Target, a DUF968 domain-containing protein from Vibrionaceae: MRMIVSKISDELITEKAKLEWLAYWRHFSTVKHRLCCEANCTAEHDYGVLVRKDGEERKVFVVPLCKAHSDNLERLEVSDGTEIISADLTL

Starting design, a 91-residue helical minibinder: SLSEEEKEIMEKVFEKASEILKKYGLKELEEKLKEGYKKRKEFAPIGPQLYAALIKKGKDEKAKKAAKELIKVFDENFDETQKIIEKILNQ

Co-folded model of the target and the binder:
Amino acid sequence: MRMIVSKISDELITEKAKLEWLAYWRHFSTVKHRLCCEANCTAEHDYGVLVRKDGEERKVFVVPLCKAHSDNLERLEVSDGTEIISADLTL
Amino acid sequence: SLSEEEKEIMEKVFEKASEILKKYGLKELEEKLKEGYKKRKEFAPIGPQLYAALIKKGKDEKAKKAAKELIKVFDENFDETQKIIEKILNQ
């Protein structure tokens, strides 16, 4: 099944925030490889990026992306086997 | 485990985050932040969860202002806190 996510764009999103979100993704993910999650990408991830999943507009998730895809894509297909991690986990 | 200096750094950031949530009347989130800290008995990666909760409230002007201030606090302290957060996450 194809998973399509849309990047959340906001003037408040900084490079340092994306690095912290990457650490968050790495902590909760059971997948340990360090690859960008874009379906056709083979680069290592650099950032955690906040996204909404198609069909679940009220939920926010974190996905790992390389710098190029973090900077340039608004919408992307997530590779099979990549976990998207809820950013709404109860504290 | 964290040194006393590392604990002090994280406590200062936690206190600033709590003060911002209180300033903008976000008491429910402030209480969840404090409860999460007590449950873990040490600092945890709270930034993504807190930021995502604020983004989820995206129409709320108080939440937008709080998110803006929280990002500044995390960015100002990033170099020190990121290393500590990753140490906690890799335990």
């Amino acid at each position: 099944m194809r998973m399509i996510v849309s990047k959340i764009s906001d003037e408040l999103i900084t490079e340092k925030a994306k690095l912290e979100w990457l650490a968050y993704w790495r902590h909760f993910s059971t997948v340990k490889h360090r690859l960008c999650c874009e379906a056709n990408c083979t680069a290592e991830h650099d950032y955690g990026v906040l996204v909404r999943k198609d069909g679940e507009e009220r939920k926010v998730f974190v996905v790992p992306l390389c710098k190029a895809h973090s900077d340039n894509l608004e919408r992307l297909e997530v590779s099979d086997g990549t976990e998207i991690i809820s950013a709404d986990l109860t504290l | 485990s964290l040194s006393e200096e590392e604990k002090e750094i994280m406590e200062k950031v936690f206190e600033k985050a709590s003060e911002i949530l209180k300033k903008y009347g976000l008491k429910e989130l402030e209480e969840k932040l404090k409860e999460g800290y007590k449950k873990r008995k040490e600092f945890a990666p709270i930034g993504p969860q807190l930021y995502a909760a604020l983004i989820k409230k995206g129409k709320d002007e108080k939440a937008k202002k709080a998110a803006k201030e929280l990002i500044k606090v995390f960015d100002e302290n990033f170099d020190e806190t990121q290393k500590i957060i990753e140490k906690i996450l890799n335990q």

The site on the target includes a helical stretch bearing Lys16, Leu19, Glu20 and the rings of Trp21, Tyr24, His27 and Phe28. The strand residues Leu50 and Arg52 also belong to it, as do loops carrying Leu12 to Thr14, Arg58 and Val60, and the C-terminal Ala87 to Leu91. All structures and binding effects here come from computation rather than measurement. The starting design has no reliably modelled position on the target, and each new design is made from, and compared with, the best design so far.

The substitution p.Asp75Arg, in binder helix 4, is predicted to bind worse. It reverses a negative charge, but neither version can be placed on the target with confidence, so contacts cannot explain the result.

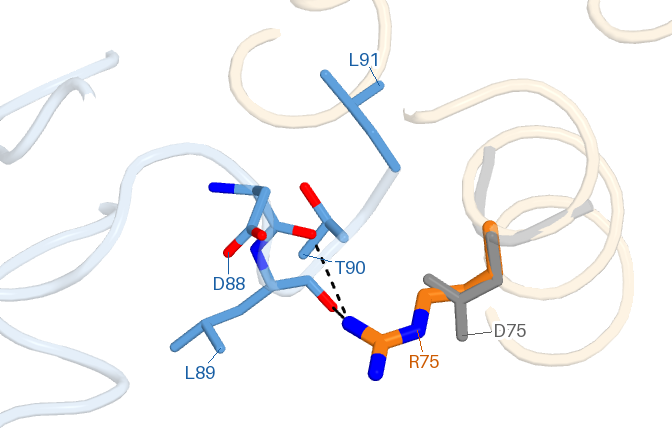
Close-up of p.Asp75Arg with the old binder laid onto the new pose, showing the old side chain in gray, the new one in orange and target Asp88 to Leu91 in blue. Only one of the repeated predictions is pictured each time, with dashes for its possible hydrogen bonds; the description keeps to bonds found in a majority of the models.

With p.Asn77Ser, also in helix 4, predicted binding is greatly improved, and the substitution is carried forward. The binder now takes up a defined pose, although Ser77 makes no lasting contact with the target. The smaller polar side chain may act indirectly, perhaps through the packing of the binder's own helices.

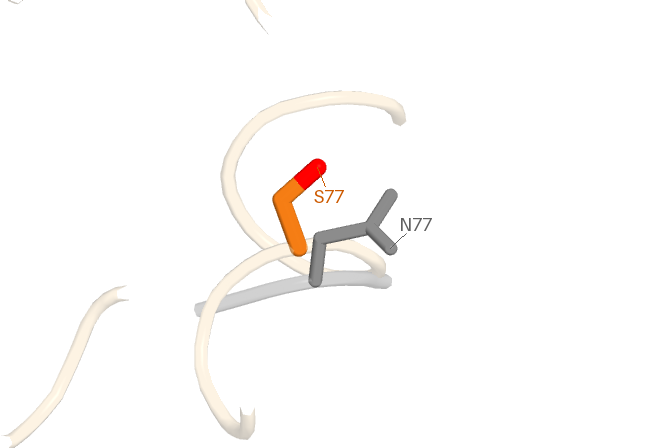
Close-up of p.Asn77Ser, with no target residue near enough to draw.

A design combining p.Tyr51Met in helix 3 with p.Asn90Trp in helix 4 ranks lower. Tyr51 lies against target Ile13, Trp21 and Leu50, whereas the slimmer methionine keeps only Trp21. Trp90 rests on target Arg26, which Asn90 merely grazes, and the binder shifts. Poorer coverage of the hydrophobic patch is a plausible cost, but the two substitutions cannot be judged separately.

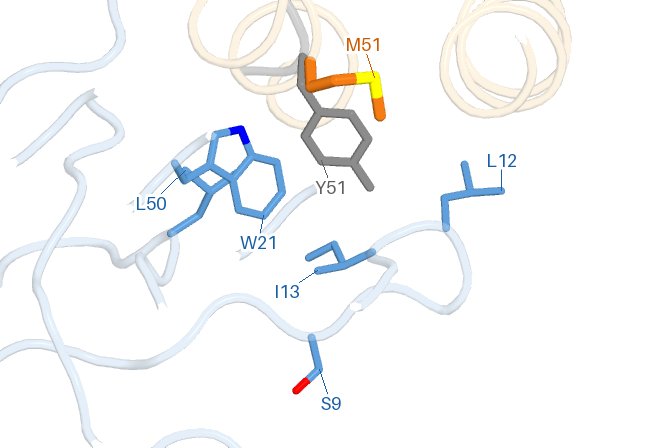
Close-up of p.Tyr51Met with target Ile13, Trp21 and Leu50.

In helix 3, p.Lys56His is predicted to destabilize the complex. Lys56 lies against target Val60 and forms a salt bridge with target Asp88. Histidine is shorter and mostly uncharged, so it probably cannot do both jobs, and the binder's placement becomes uncertain.

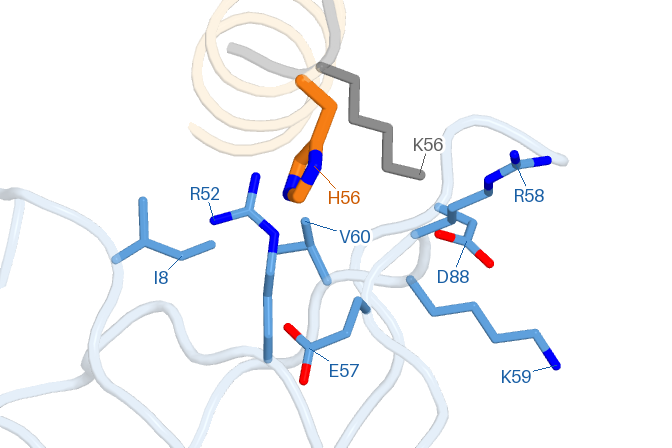
The p.Lys56His variant laid onto the earlier pose, with target Arg52, Arg58, Val60 and Asp88.

The design with p.Pro48Leu, in helix 3, ranks far lower. The compact proline ring sits against target Trp21, Tyr24 and Val62, and with leucine no dependable pose emerges. Proline stacks well on aromatic rings and also restrains the backbone, and either property may matter here.

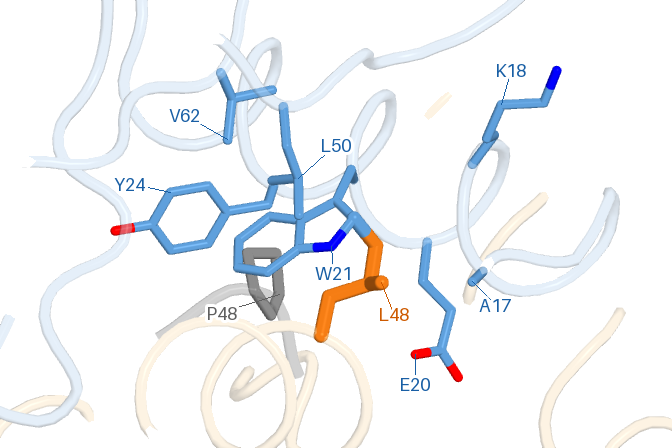
Close-up of p.Pro48Leu with target Trp21, Tyr24 and Val62.

With p.Phe78Gln in helix 4, predicted binding is sharply reduced. Phe78 leans on target Lys16 and Leu19, while the glutamine design has no well-defined position. A polar amide is likely a poor partner for leucine and the hydrocarbon portion of lysine.

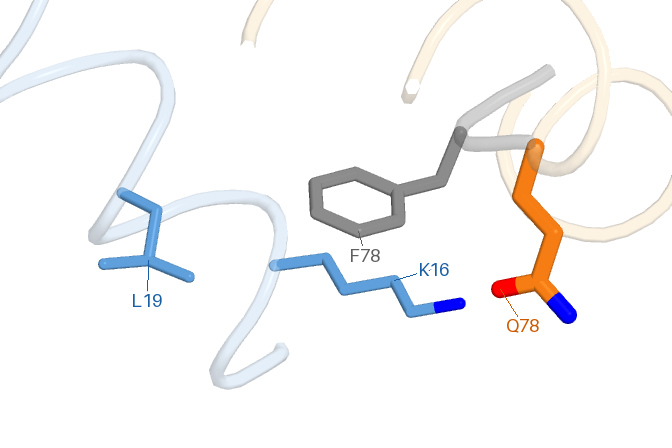
Close-up of p.Phe78Gln with target Lys16 and Leu19.

The helix 3 substitution p.Gln49Tyr is predicted to bind worse. Gln49 hydrogen-bonds to target Tyr24 and the backbone of target Asp88, and fits against Tyr24 and Ala87 to Leu89. Tyrosine holds no consistent contact, and the binder moves, losing contacts with target Val60 and Val62. A flexible amide, able to donate and accept hydrogen bonds, seems better suited to bridging the target's helix and tail.

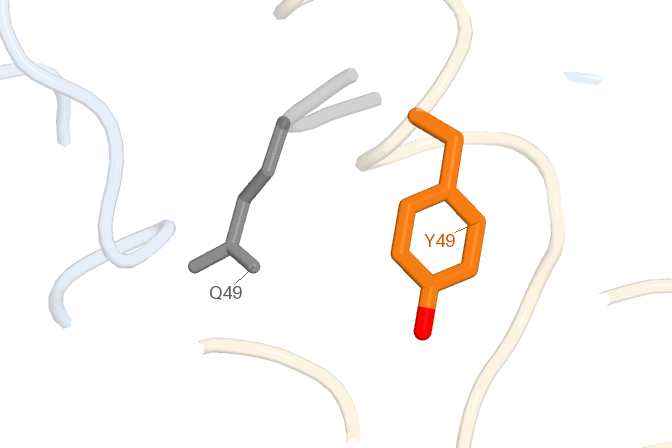
Close-up of p.Gln49Tyr with the old binder laid onto the new pose and no target residue in range.

The design carrying p.Lys56Tyr ranks lower. The ring finds target Leu91 but gives up Val60 and the salt bridge to Asp88. The pose also changes, and binder Gln49 loses its packing against target Tyr24 and Ala87. The new hydrophobic contact apparently does not repay these losses.

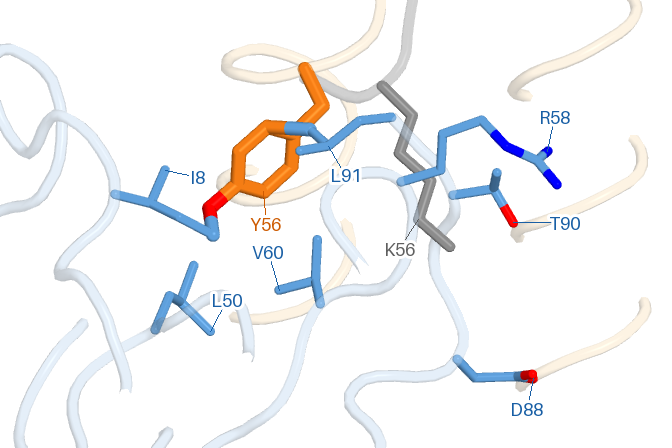
Close-up of p.Lys56Tyr with target Val60, Asp88 and Leu91.

In helix 1, p.Glu8Lys is predicted to stabilize the complex, and it joins p.Asn77Ser in the best design so far. Neither side chain at position 8 engages the target consistently. Elsewhere, binder Pro45 and the backbone of Phe43 now reach target His27, and binder Lys56 hydrogen-bonds to the backbone of target Arg58, while Gln49 loses its packing with target Asp88. The charge reversal may ease repulsion in the binder's glutamate-rich first helix, but the contacts do not show how it acts.

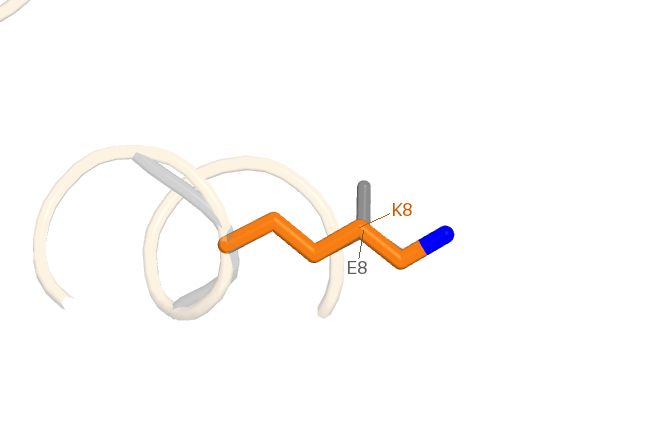
Close-up of p.Glu8Lys, with no target residue close enough to appear.

With p.Ile71Ala in helix 4, the design is predicted to bind much worse. Ile71 spans target Leu12, Ile13, Thr14 and Trp21, whereas alanine only brushes Leu12. Despite some new contacts elsewhere, those with target His27 and Val62 also suffer. A methyl group is probably too small to cover this largely nonpolar surface.

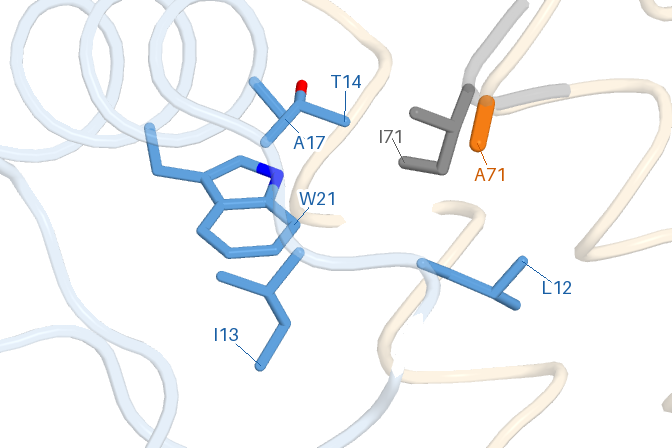
Close-up of p.Ile71Ala with target Leu12, Ile13, Thr14 and Trp21.

Together, p.Glu42Tyr and p.Lys56Ala, both in helix 3, rank far lower. Position 42 has no persistent target partner before or after. Ala56 only skims target Arg52, Arg58 and Val60, without lysine's salt bridge or hydrogen bond, and the binder shifts. Losing the lysine is the more visible change, but this design alone cannot assign the blame.

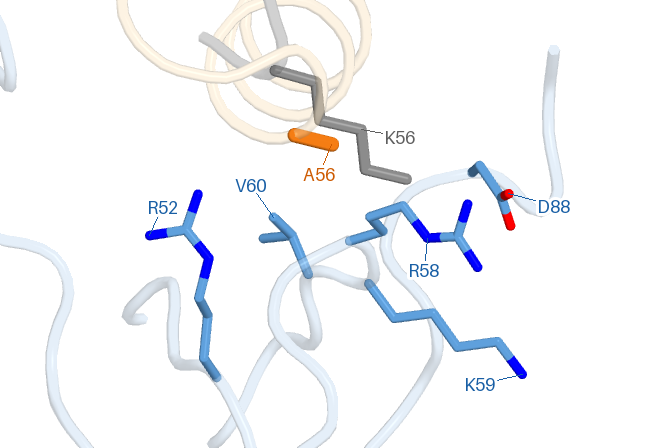
Close-up of p.Lys56Ala with target Arg52, Arg58, Val60 and Asp88.

On its own, p.Glu42Tyr is predicted to destabilize the complex strongly. Tyr42 again has no regular partner, yet the pose moves: binder Arg40 and Gln49 pick up target Thr90, while Phe43 and Pro45 let go of target His27. A residue outside the interface can therefore matter a great deal, although its own contacts offer no reason.

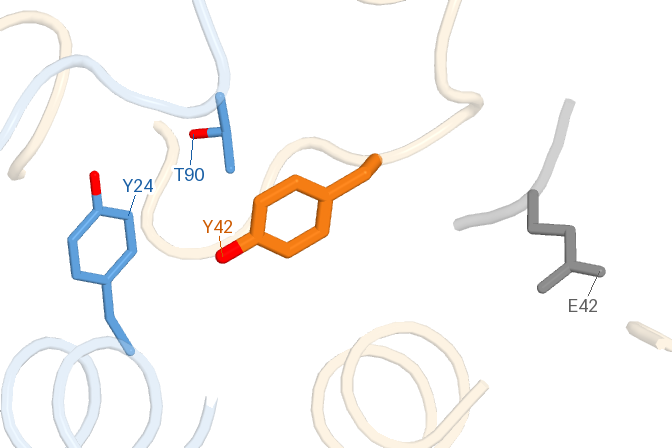
Close-up of p.Glu42Tyr with target Tyr24 and Thr90, the old binder laid onto the new pose.

With p.Tyr51Lys, predicted binding is greatly reduced. The ring covering target Ile13, Trp21 and Leu50 gives way to a flexible, charged chain, and the binder can no longer be placed reliably. As the methionine design also suggests, the current pose seems to depend on broad nonpolar contact at this position.

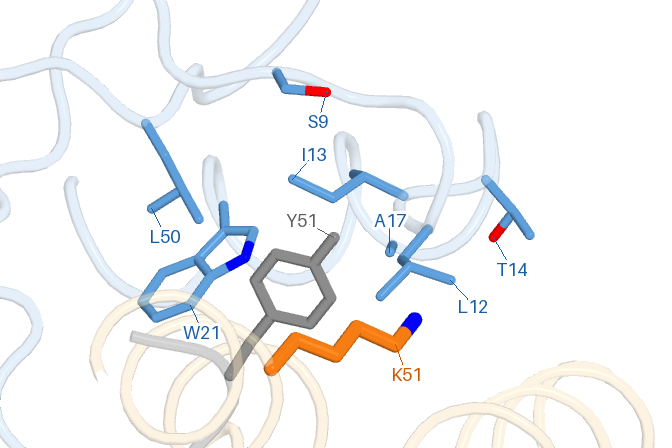
Close-up of p.Tyr51Lys with target Ile13, Trp21 and Leu50.

Taken alone, p.Lys56Ala is predicted to bind far worse. Alanine scarcely reaches target Arg52, Arg58 and Val60, and loses both the Asp88 salt bridge and the hydrogen bond to the Arg58 backbone. Binder Pro45 also parts from target Tyr24 and His27. Each half of the earlier pair with p.Glu42Tyr is thus costly by itself, and position 56 appears to need length together with positive charge.

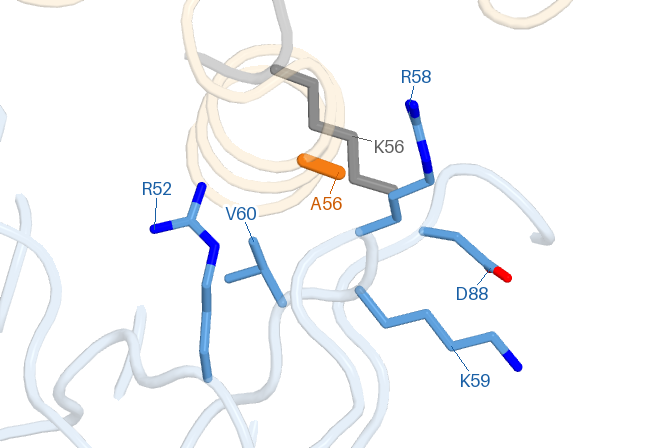
Close-up of the single substitution p.Lys56Ala with target Arg52, Arg58, Val60 and Asp88.

The design with p.Phe78Tyr, in helix 4, ranks much lower. Tyrosine meets target Lys16 and Leu19 just as phenylalanine does, but helix 3 loses contacts with target His27 and Val62. The local contacts do not account for so large a drop. Together with the glutamine result, it suggests that a polar group is unwelcome here, even a single hydroxyl.

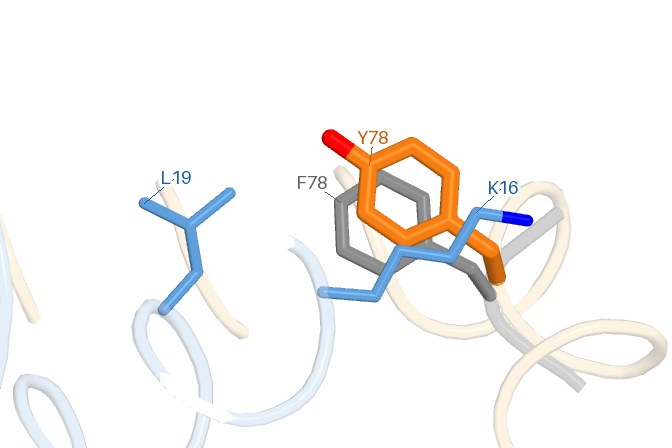
Close-up of p.Phe78Tyr with target Lys16 and Leu19.

Combining p.Pro45Phe and p.Tyr51Lys, both in helix 3, gives a design that is predicted to bind better, and both are carried forward. Pro45 contacts target Tyr24 and His27, while Phe45 joins the rings of Tyr24 and Phe28. The binder shifts, and Lys51 forms a salt bridge with target Glu20 in place of tyrosine's hydrophobic contacts. The backbone of binder Pro48 also gains a hydrogen bond to target Trp21.

Since p.Tyr51Lys alone ranks far lower on the same background, adding Phe45 is what reverses the outcome, plausibly by favoring a pose in which the lysine has an acidic partner. Phe45 is not tested alone, so whether Lys51 adds a benefit or is merely tolerated remains open.

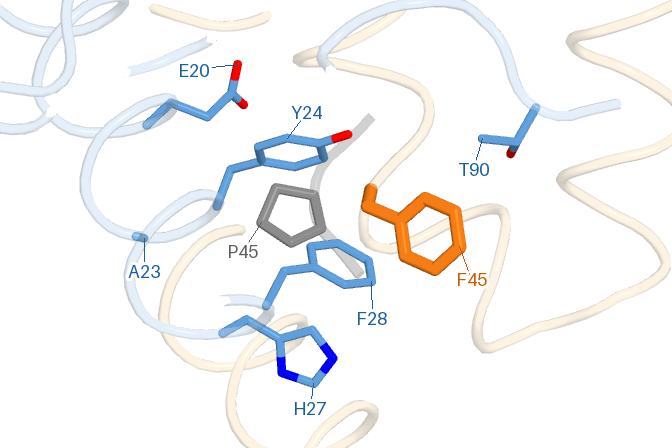
Close-up of p.Pro45Phe with target Tyr24, His27 and Phe28.

On this new background, p.Lys56Tyr is predicted to destabilize the complex severely. Lys56 here runs along target Arg58 and Val60, hydrogen-bonds to the Arg58 backbone and pairs with Asp88. With tyrosine, the pose becomes uncertain, which suggests that the need for a long cationic side chain survives the binder's shift.

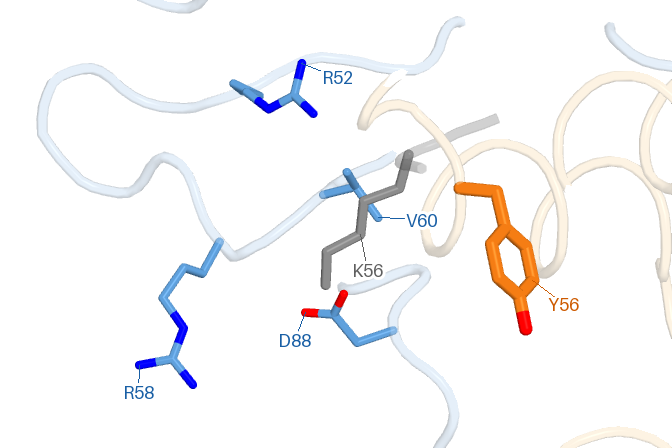
The p.Lys56Tyr variant laid onto the earlier pose, with target Arg52, Arg58, Val60 and Asp88.

With p.Asp75Glu in helix 4, predicted binding is reduced. Both acids hydrogen-bond to target Thr14 and sit against Thr14 and Lys16. Although binder Ala52 gains target Trp21, Ile71 loses target Thr14 and Lys56 loses its bond to the target Arg58 backbone. The extra methylene may preserve the local hydrogen bond at the expense of the fit elsewhere.

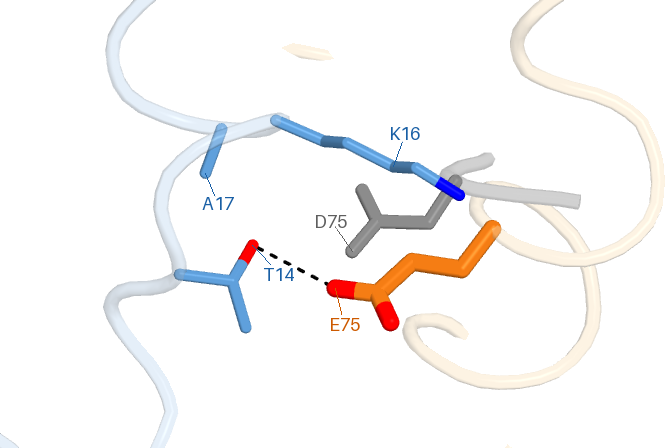
Close-up of p.Asp75Glu with target Thr14, Lys16 and Ala17.

Applied to the best design so far, p.Pro48Leu ranks far lower. Pro48 rests on target Glu20 and Tyr24, with its backbone hydrogen-bonded to Trp21. Leucine touches these same residues but lacks the hydrogen bond. Neighboring contacts rearrange, with binder Ala52 and Ile55 leaving target Leu50. Leucine fares poorly on both backgrounds, which points to proline's compactness or rigidity as the useful feature.

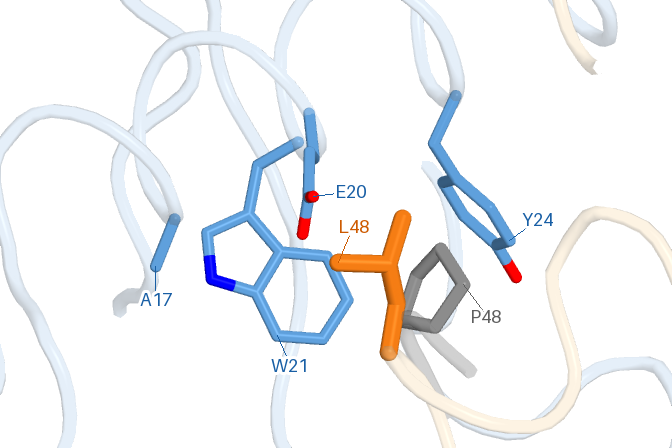
Close-up of p.Pro48Leu with target Ala17, Glu20, Trp21 and Tyr24.

The best design overall carries p.Glu8Lys, p.Pro45Phe, p.Tyr51Lys and p.Asn77Ser. It is predicted to bind far better than the starting design, and its interface is modelled with confidence.

Final design: SLSEEEKKIMEKVFEKASEILKKYGLKELEEKLKEGYKKRKEFAFIGPQLKAALIKKGKDEKAKKAAKELIKVFDESFDETQKIIEKILNQ

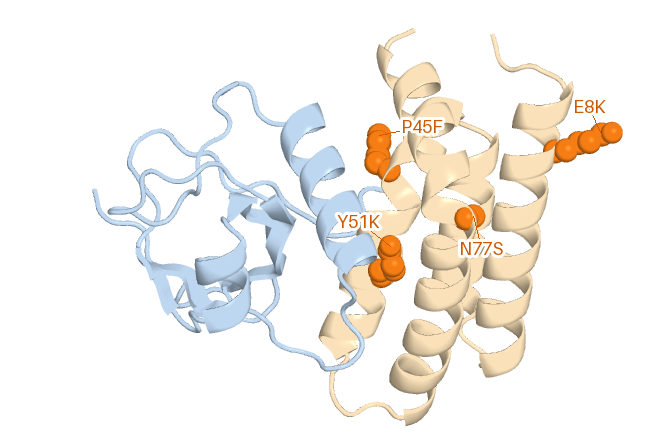
The whole final complex, with the target in pale blue, the binder in pale orange and the side chains that differ from the start as orange spheres.

The predictions favor a binder that meets this target mainly through helices 3 and 4. On helix 3, they favor a compact proline at position 48 beside target Trp21 and Tyr24, a hydrogen-bonding glutamine at 49 between Tyr24 and the target's tail, and a long, positive lysine at 56 reaching target Asp88 and the Arg58 backbone. An aromatic Phe45 against target Tyr24 and Phe28 is favored in combination with Lys51 opposite target Glu20. Binder Ala52 and Ile55 together cover the hydrophobic patch of target Ile13, Trp21 and Leu50, though neither is tested by substitution.

On helix 4, the preferences are a bulky aliphatic Ile71 against target Leu12 and Thr14, a short acidic Asp75 at target Thr14 and Lys16, and a fully nonpolar Phe78 against target Lys16 and Leu19. Away from direct contact, the predictions favor keeping binder Ser77, Lys8 and Glu42.

They disfavor replacing Lys56 with shorter or uncharged side chains, enlarging positions 48, 49 or 75, shrinking 71, adding polarity at 78, placing tyrosine at 42, and introducing Lys51 without Phe45. Even conservative substitutions that keep their local contacts can reduce predicted binding, so the exact size and polarity of each side chain deserve attention at this site.